Engineer: The target is a CSN8/PSMD8/EIF3K domain-containing protein from Mesangiospermae, and the sequence may be only one domain of it. The binder is a 63-residue minibinder.

Target: MGREITNSAAAANQKQQSTTSYTVEQLVAVNPYNPDILPDLENYVNEQVSTQTYSLNANLCLLRLYQVEPDRMSTKIVARILIKALMAIPAPDFSLCLFLIPERVQMEEQFKTLIVLSHYLETARFRQFWDEAAKSRHILEVVPGFEQAIQAYAVHVLSLTYQKVASP

Starting binder: MSAAEQLAQEVVDIFQPGNFSPEEAEELFRIVRELLGPSFMDELARALADDPELMREYRKAFQ

Modelled complex:
């Protein structure tokens, strides 16, 4: 790595940054089956968590790469993907992601918990959802804004249901 | 205003005075508690503390 400190290295860094400044979305578009973009996709998941953004397409791409190279799977990253997908309700994103995850991995306690949470939301069992979420805070806390996302959905549903006071 | 405060204010806006009978407000508050969970109720209580007219109108629902 120190071999690039010359004037040629400075120019190469500028060109390399220009050629390596492709967005993750561009990397996915060019070749979604390229295993070399796996680290970029993992970093992008962590960026989505820290900046509270979300890209289902990039996350599905990463899960598909994990299917092809299962020895490279990070269950920490998979958990973050699933929690973000759950926050996207009412979109079916959690089920889409779950389909790409091996059954052996789904049987791990953290993933069984996330599956239970998704089921409570799908069946509108919010009391059970909040009870389970409270027990599972250690799993959910890695993704900031999880509770607020579910609450925002619930408030939206309430607002639509009780809009009978639309005037002033 | 934080995201939590903003959501609580949206719920407070649903409870505008005169919009619900006491029985309707009680049922709505129970639904709010169920859908939004116990941690939200603390933020809702803070938002209601700034609206004493609303609190008086729906006192039973808030307990």
């Amino acid at each position: 790595m120190g071999r690039e400190i010359t004037n040629s290295a400075a120019a190469a860094n500028q060109k390399q940054q220009s050629t390596t400044s492709y967005t993750v979305e561009q990397l996915v578009a060019v070749n979604p089956y390229n295993p070399d973009i796996l680290p970029d996709l993992e970093n992008y998941v962590n960026e989505q968590v820290s900046t509270q953004t979300y890209s289902l397409n990039a996350n599905l791409c990463l899960l598909r790469l994990y299917q092809v190279e299962p020895d490279r799977m990070s269950t920490k990253i998979v958990a973050r993907i699933l929690i973000k997908a759950l926050m996207a309700i009412p979109a079916p994103d959690f089920s889409l992601c779950l389909f790409l995850i091996p059954e052996r991995v789904q049987m791990e306690e953290q993933f069984k918990t996330l599956i239970v949470l998704s089921h409570y939301l799908e069946t509108a069992r919010f009391r059970q959802f909040w009870d389970e979420a409270a027990k599972s805070r250690h799993i959910l806390e890695v993704v900031p804004g999880f509770e607020q996302a579910i609450q925002a959905y619930a408030v939206h549903v309430l607002s639509l249901t009780y809009q009978k006071v639309a005037s002033p | 205003m934080s995201a939590a405060e903003q959501l609580a204010q949206e719920v407070v806006d649903i409870f505008q005075p005169g919009n619900f009978s006491p029985e309707e407000a009680e049922e709505l508050f129970r639904i709010v508690r169920e859908l939004l969970g116990p941690s939200f109720m603390d933020e809702l209580a803070r938002a209601l503390a700034d609206d004493p007219e609303l609190m008086r109108e729906y006192r039973k629902a808030f307990q």

How does the starting design sit?

Analyst: First, a caution: every structure and outcome here is computed by a model, and none has been measured. In the predicted pose, the binder lays helices 1 and 2, plus the start of helix 3, against helical parts of the target. From helix 1, L7 touches the target's Q151, A152 and V155, E10 and V11 touch V155, and I14 touches L158. In the loop, F20 meets Y162 and K164. On helix 2, L28 reaches Y162, E34 lies on R127, L35 covers F126 and L158, and L36 covers Q151, A154 and V155. The backbones of L35 and L36 also hydrogen-bond to W130 and Q151. On helix 3, S39 hydrogen-bonds to E147 and F40 rests on Q151. It is a largely greasy contact with a polar rim.

Engineer: Trial 1 pairs two mutations, I14V on helix 1 and L35V on helix 2. I14 covers the target's L158; L35 covers F126 and L158, with its backbone bonded to W130. Would I14V and L35V together help or hurt the interaction with the target?

Analyst: Hurt, and by a large margin, according to the prediction. The parent stays as it is. The model no longer settles on a trustworthy placement, so there are no new contacts to read. Both mutations shorten a nonpolar side chain, which probably leaves the L158 region less well filled, but the trial can't say which one matters more.

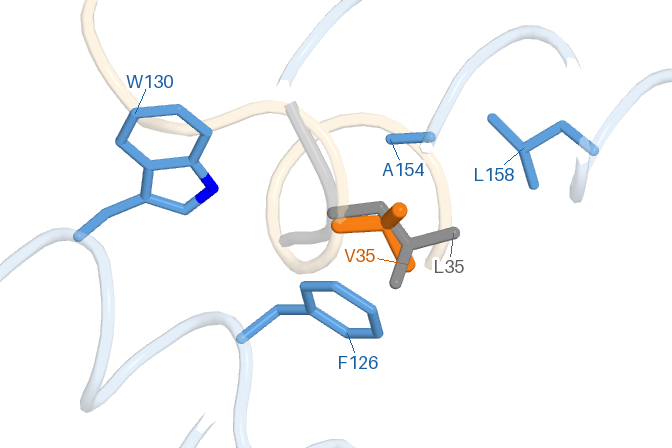
Close-up of L35V, with the old side chain in gray, the new one in orange and the target's F126, W130, A154 and L158 in blue. Here and below, any dashes link polar atoms that lie close in one sampled model; the description keeps to bonds found in a majority of the models.

Engineer: Next is N19G, in the loop between helices 1 and 2. N19 has no steady contact with the target. How does N19G alter the way the binder recognises the target?

Analyst: Predicted recognition worsens, plainly though not drastically, and the parent is kept. G19 touches nothing either, yet the neighbourhood shifts: L7 and E10 lose the target's V155, F20 loses Y162, and I14 gains only S159. Glycine has no side chain and is more flexible, so the loop may hold its neighbours less firmly.

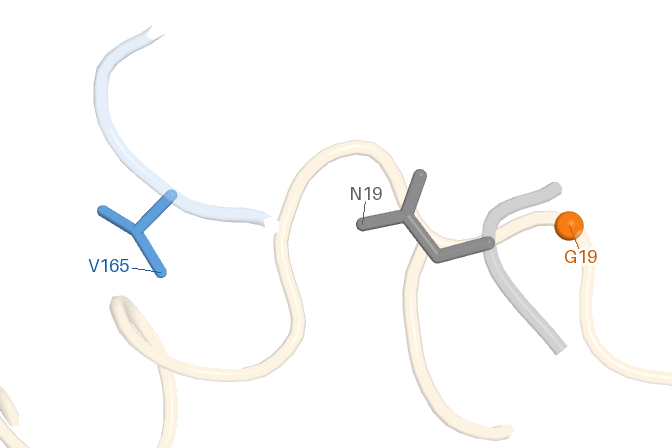
Close-up of N19G, with the target's V165 drawn.

Engineer: Now S39G and A45R, both on helix 3. S39 hydrogen-bonds to the target's E147, while A45 has no steady contact. Do these mutations weaken or strengthen the grip of this binder on the target?

Analyst: They strengthen it, in the model's estimate, and the pair is carried into the parent. The contacts don't explain why. G39 merely grazes E147, so the hydrogen bond is gone, and R45 reaches no target residue. The pair was only tried together, so neither mutation can claim the gain. The safe reading is that the S39 hydrogen bond is not essential in this setting.

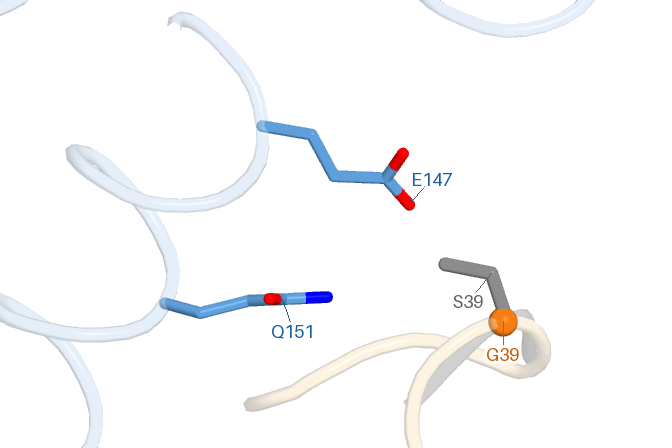
Close-up of S39G, with the target's E147 and Q151 drawn.

Engineer: At the start of helix 1, A3V comes with A4T. Neither alanine has a steady contact with the target. Would this pair help or hurt the interaction?

Analyst: Help, the prediction says, and both mutations join the parent. V3 now rests against the target's Q148, and T4 skims the same residue. Alanine is small, so the likely reason is that larger side chains reach a part of the target that was left uncovered. V3 makes the firmer contact, but the trial doesn't separate the two.

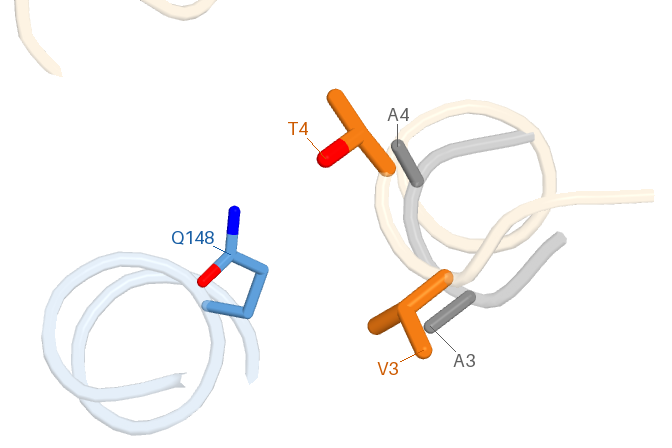
Close-up of A3V and A4T, with the target's Q148 drawn.

Engineer: I31V is a single mutation on helix 2. I31 makes only glancing contact with the target's L158 and Y162. How does I31V alter the way the binder recognises the target?

Analyst: Predicted recognition is essentially unchanged, so the mutation is not carried forward. V31 keeps the same light touch on L158 and Y162. Valine is a little smaller than isoleucine but just as nonpolar, and at the edge of the contact that difference seems to cost little.

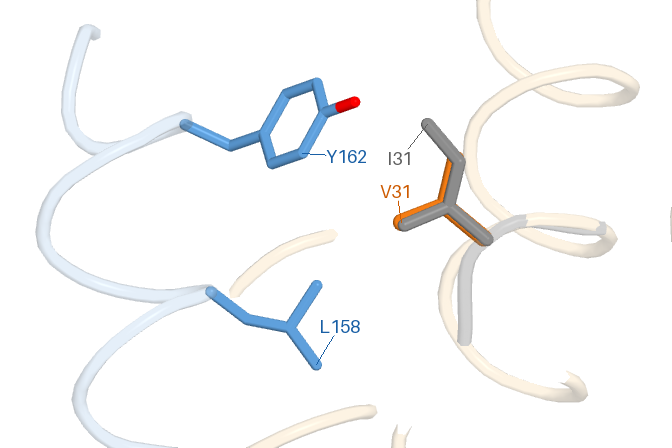
Close-up of I31V, with the target's L158 and Y162 drawn.

Engineer: The next trial combines L7I on helix 1 with G37Q in the loop after helix 2. L7 covers the target's Q151, A152 and V155; G37 lightly touches W130. Do they weaken or strengthen the binder's grip?

Analyst: They weaken it severely in the prediction, and the parent stands. No reliable pose emerges, so the fate of each contact is unknown. Isoleucine is as greasy as leucine but differently branched, and glutamine adds bulk where glycine had none. Either change could disturb the fit, and this trial can't tell them apart.

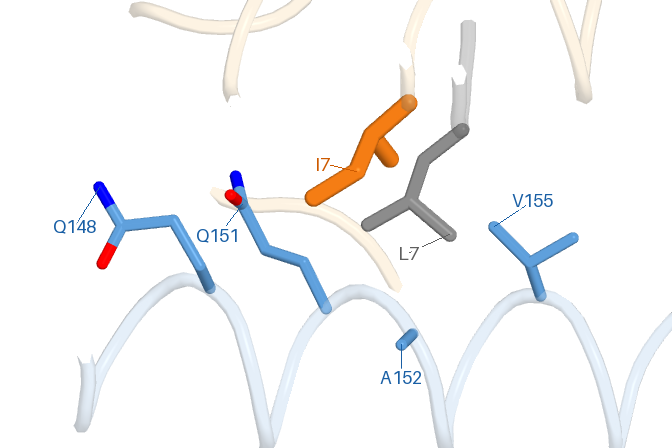
Close-up of L7I, with the target's Q148, Q151, A152 and V155 drawn.

Engineer: F20L in the loop is paired with L35N on helix 2. F20 sits on the target's Y162. L35 covers F126 and L158, and its backbone bonds to W130. Would the pair help or hurt the interaction?

Analyst: Hurt, with a large predicted loss; the parent is unchanged. L20 still touches Y162. N35 keeps F126 and the backbone bond to W130, and its side chain hydrogen-bonds to the backbone of R127, but it gives up L158. Elsewhere, I14 and V32 also lose L158 and L36 loses Q151, while V11 gains V155, L28 gains L158 and E34 forms a salt bridge with R127. A polar asparagine probably suits this greasy patch poorly, though F20L may share the blame.

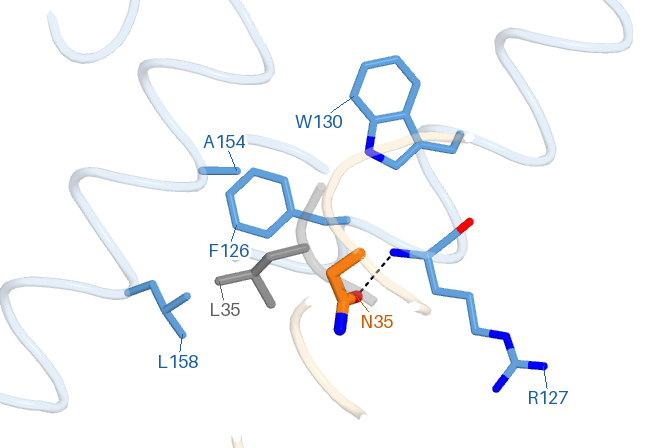
Close-up of L35N, with the target's F126, R127, W130, A154 and L158 drawn.

Engineer: V11M is on helix 1, where V11 only grazes the target's V155. How does V11M alter the way the binder recognises the target?

Analyst: Predicted recognition worsens sharply, and the mutation is dropped. Oddly, M11 makes more contact, lying on both V155 and L158. I14 also gains S159 and L36 gains V155, while V32 loses L158. The contact list alone would not forecast so large a drop. Methionine is longer than valine, so crowding is a possible cause, but only a tentative one.

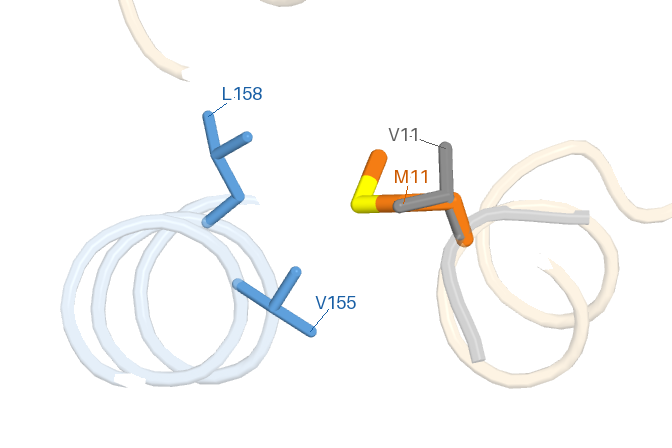
Close-up of V11M, with the target's V155 and L158 drawn.

Engineer: This trial joins I14F on helix 1 with N19G in the loop. In the current parent, I14 covers the target's L158 and Y162, and the backbone of N19 hydrogen-bonds to K164. Is the grip weakened or strengthened?

Analyst: Weakened, and heavily, by the model's reckoning; the parent remains. The binder has no dependable placement here, so no new contacts can be described. N19G was already predicted to do harm alone, in the earlier parent. The drop here is larger, which suggests that the bulky aromatic ring of F14 fits badly too, though I14F was not tried by itself.

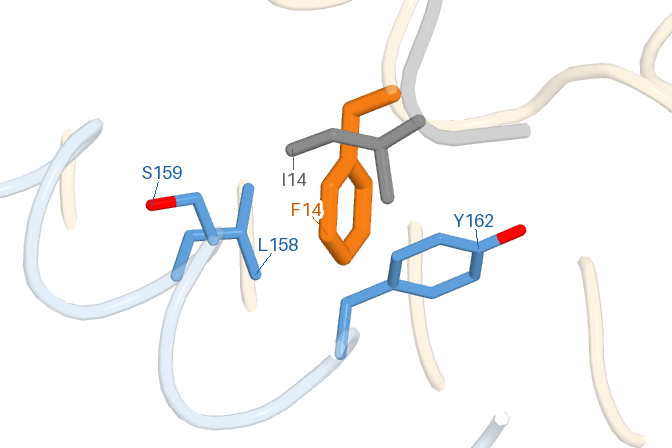
Close-up of I14F, with the target's L158, S159 and Y162 drawn.

Engineer: Two helix 2 mutations come next, V32Y and L36I. V32 lies on the target's L158. L36 covers Q151 and A154, and its backbone bonds to Q151. Would they help or hurt?

Analyst: Hurt, once more by a wide predicted margin, so neither is kept. The modelled pose can't be trusted enough to list contacts. Tyrosine is far larger than valine and carries a polar hydroxyl, which may not fit beside L158. L36I changes shape more than greasiness, and its share of the loss is unknown.

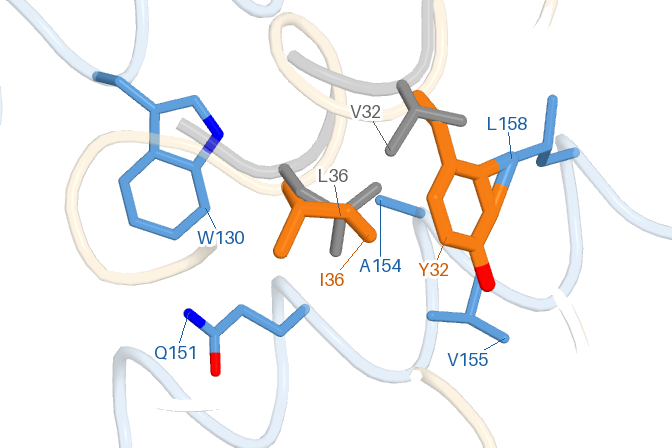
Close-up of L36I and V32Y, with the target's W130, Q151, A154, V155 and L158 drawn.

Engineer: V3L on helix 1 is tried with F40N on helix 3. V3 touches the target's Q148 and F40 touches Q151. How does the pair alter the way the binder recognises the target?

Analyst: Recognition is predicted to become far worse, and the parent keeps V3 and F40. Again there is no convincing pose to inspect. F40N replaces a large aromatic side chain with a small polar one, a bigger chemical change than valine to leucine. That makes it the likelier culprit, but the trial doesn't prove it.

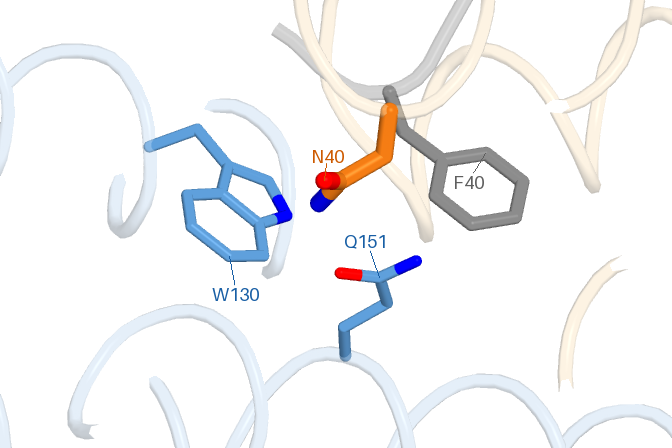
Close-up of F40N, with the target's W130 and Q151 drawn.

Engineer: E10Q, on helix 1, stands alone. E10 lies against the target's V155. Does it weaken or strengthen the grip?

Analyst: Neither; the predicted grip is about the same, and E10 stays in the parent. Q10 holds the same contact with V155. The two side chains are similar in size, and the negative charge seems to matter little beside a nonpolar valine.

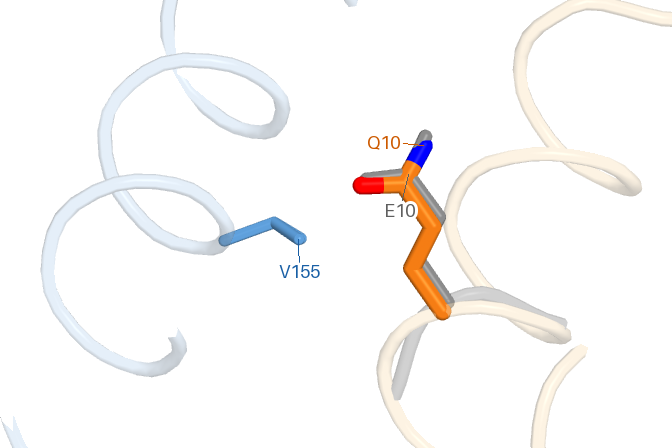
Close-up of E10Q, with the target's V155 drawn.

Engineer: E26V is on helix 2, at a position with no steady target contact. Would it help or hurt the interaction with the target?

Analyst: Help, according to the prediction, and E26V enters the parent. V26 still touches nothing on the target. The one recorded change is elsewhere: L36 regains contact with the target's V155. The mutation swaps a charged side chain for a nonpolar one, but how that leads to the gain is not visible in the contacts.

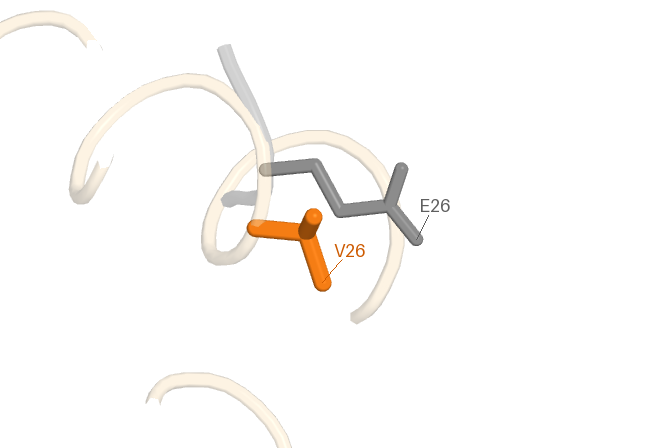
Close-up of E26V, with no target residue close enough to be drawn.

Engineer: I31V returns, now in the updated parent. I31 still only brushes the target's L158 and Y162. How does it alter recognition this time?

Analyst: Predicted recognition is again about the same, and I31 is retained. V31 keeps a faint touch on L158 but no longer reaches Y162. The slightly smaller side chain may account for that, and losing so light a contact appears to cost little.

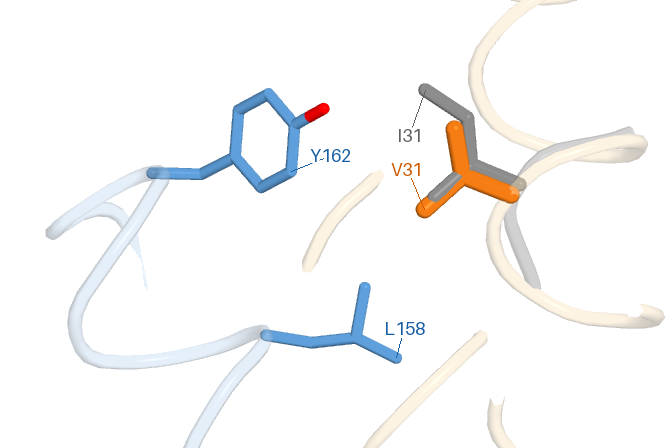
Close-up of I31V in the updated parent, with the target's L158 and Y162 drawn.

Engineer: Two aromatic positions change together: F20Q in the loop and F40W on helix 3. F20 sits on the target's Y162, F40 on Q151. Is the grip weakened or strengthened?

Analyst: Weakened, with a large predicted drop, and both phenylalanines stay. The model offers no placement firm enough to read. F20Q trades an aromatic side chain for a polar one beside Y162, while F40W keeps the aromaticity but adds bulk. Either could be responsible.

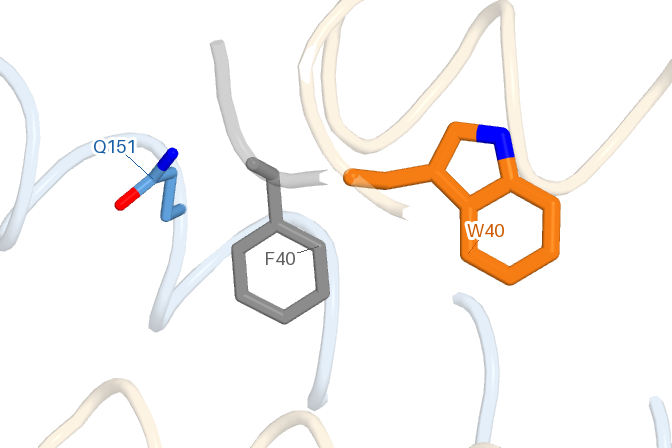
Close-up of F40W, with the target's Q151 drawn.

Engineer: E23D is near the start of helix 2, and E23 has no steady contact with the target. Would it help or hurt?

Analyst: Neither, really; the prediction puts it level with the parent, which is kept. D23 makes no steady contact either. The charge is the same and the side chain only slightly shorter, so a small effect is unsurprising away from the interface.

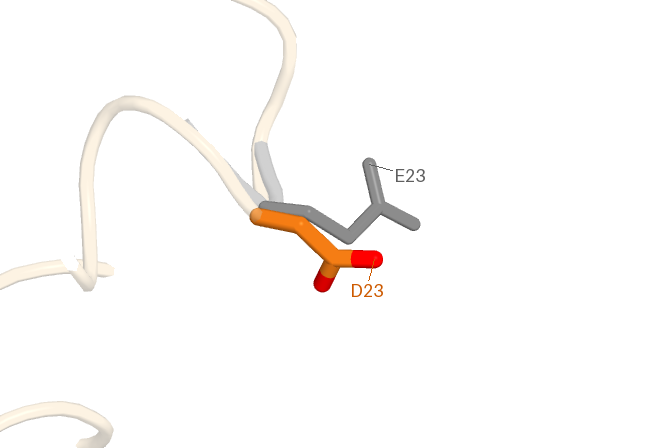
Close-up of E23D, with no target residue close enough to be drawn.

Engineer: L7Y revisits helix 1 as a lone mutation. L7 covers the target's Q151, A152 and V155. How does it alter the way the binder recognises the target?

Analyst: Predicted recognition worsens, plainly, so L7 remains. Y7 keeps all three contacts and adds Q148, so contact has not been lost. Tyrosine is bulkier than leucine and has a polar hydroxyl, which may sit less comfortably against A152 and V155. More contact is not automatically a better fit.

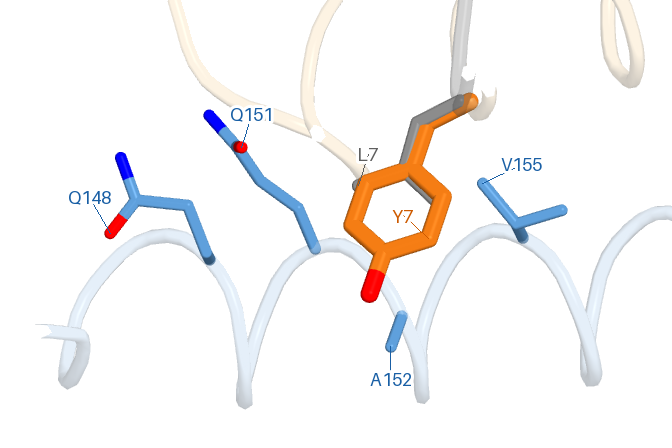
Close-up of L7Y, with the target's Q148, Q151, A152 and V155 drawn.

Engineer: M55L is on helix 4, where M55 has no steady contact with the target. Does it weaken or strengthen the grip?

Analyst: Neither; the grip is predicted to be essentially unchanged, and M55 stays. L55 doesn't meet the target either. One nonpolar side chain replaces another of similar size, away from the interface.

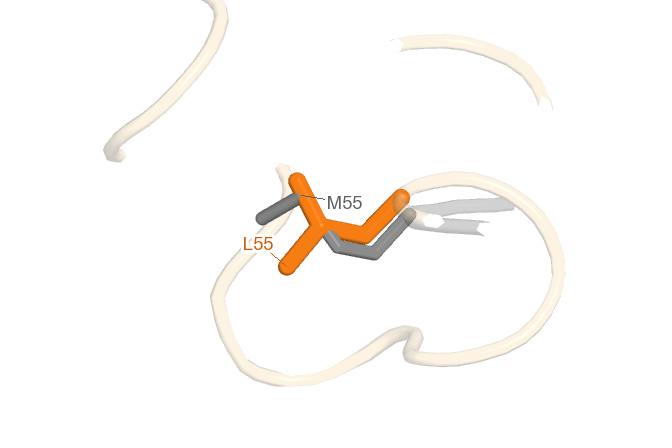
Close-up of M55L, with no target residue close enough to be drawn.

Engineer: E10Q comes up again, this time in the parent that carries E26V. E10 still lies against the target's V155. Would it help or hurt now?

Analyst: Neither, by the prediction, and E10 is kept. Q10 holds V155 just as before. The result matches the earlier trial: at this position, similar size with or without the charge gives much the same outcome.

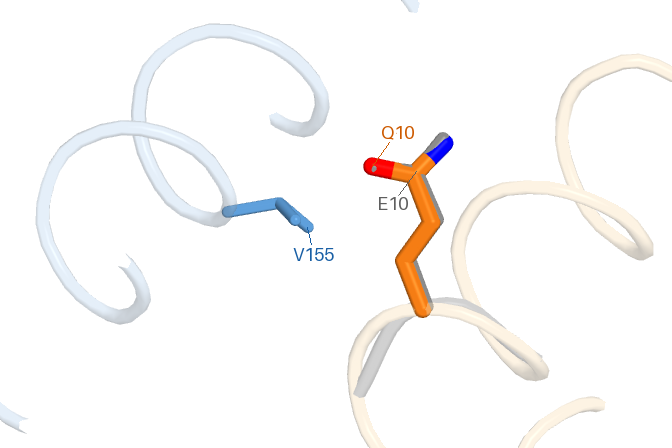
Close-up of E10Q in the parent carrying E26V, with the target's V155 drawn.

Engineer: Which design is the best overall?

Analyst: The parent that carries A3V, A4T, E26V, S39G and A45R. It is predicted to be far better than the starting design, with a confident modelled interface, though whether it truly binds is unknown.

Best design: MSVTEQLAQEVVDIFQPGNFSPEEAVELFRIVRELLGPGFMDELRRALADDPELMREYRKAFQ

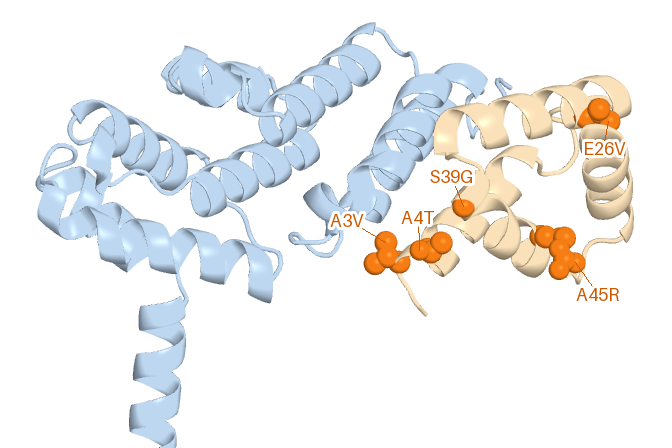
The whole final complex, with the target in pale blue, the binder in pale orange and the side chains that differ from the start shown as orange spheres.

Engineer: What does this target want from a binder?

Analyst: The predictions favor a well-fitted greasy core. L7 belongs over the target's Q151, A152 and V155: tyrosine there scores worse alone, and isoleucine fails in a pair. I14 and L35 meet around L158, with L35 also on F126. Valine at both, phenylalanine at I14 and asparagine at L35 all sit in trials with large losses, though always beside a second mutation. V32 and L36 look best left as they are, with the same doubt. V11 should stay small, since methionine alone is predicted to be very costly.

At the edges, F20 against Y162 and F40 against Q151 favor keeping phenylalanine, although their replacements were only tested in pairs. L28 also covers Y162, and E34 pairs its negative charge with the positive R127; neither was varied. A modest side chain at position 3 can reach Q148, and N19 is better kept than turned into glycine.

Some positions are forgiving: E10Q and I31V change little, as do E23D and M55L away from the target. Yet distance doesn't make a position irrelevant, because E26V helps without touching the target. What to avoid is oversized or polar side chains in the core, and judging a mutation by added contacts alone: V11M and L7Y both gain contact and are still predicted to be worse.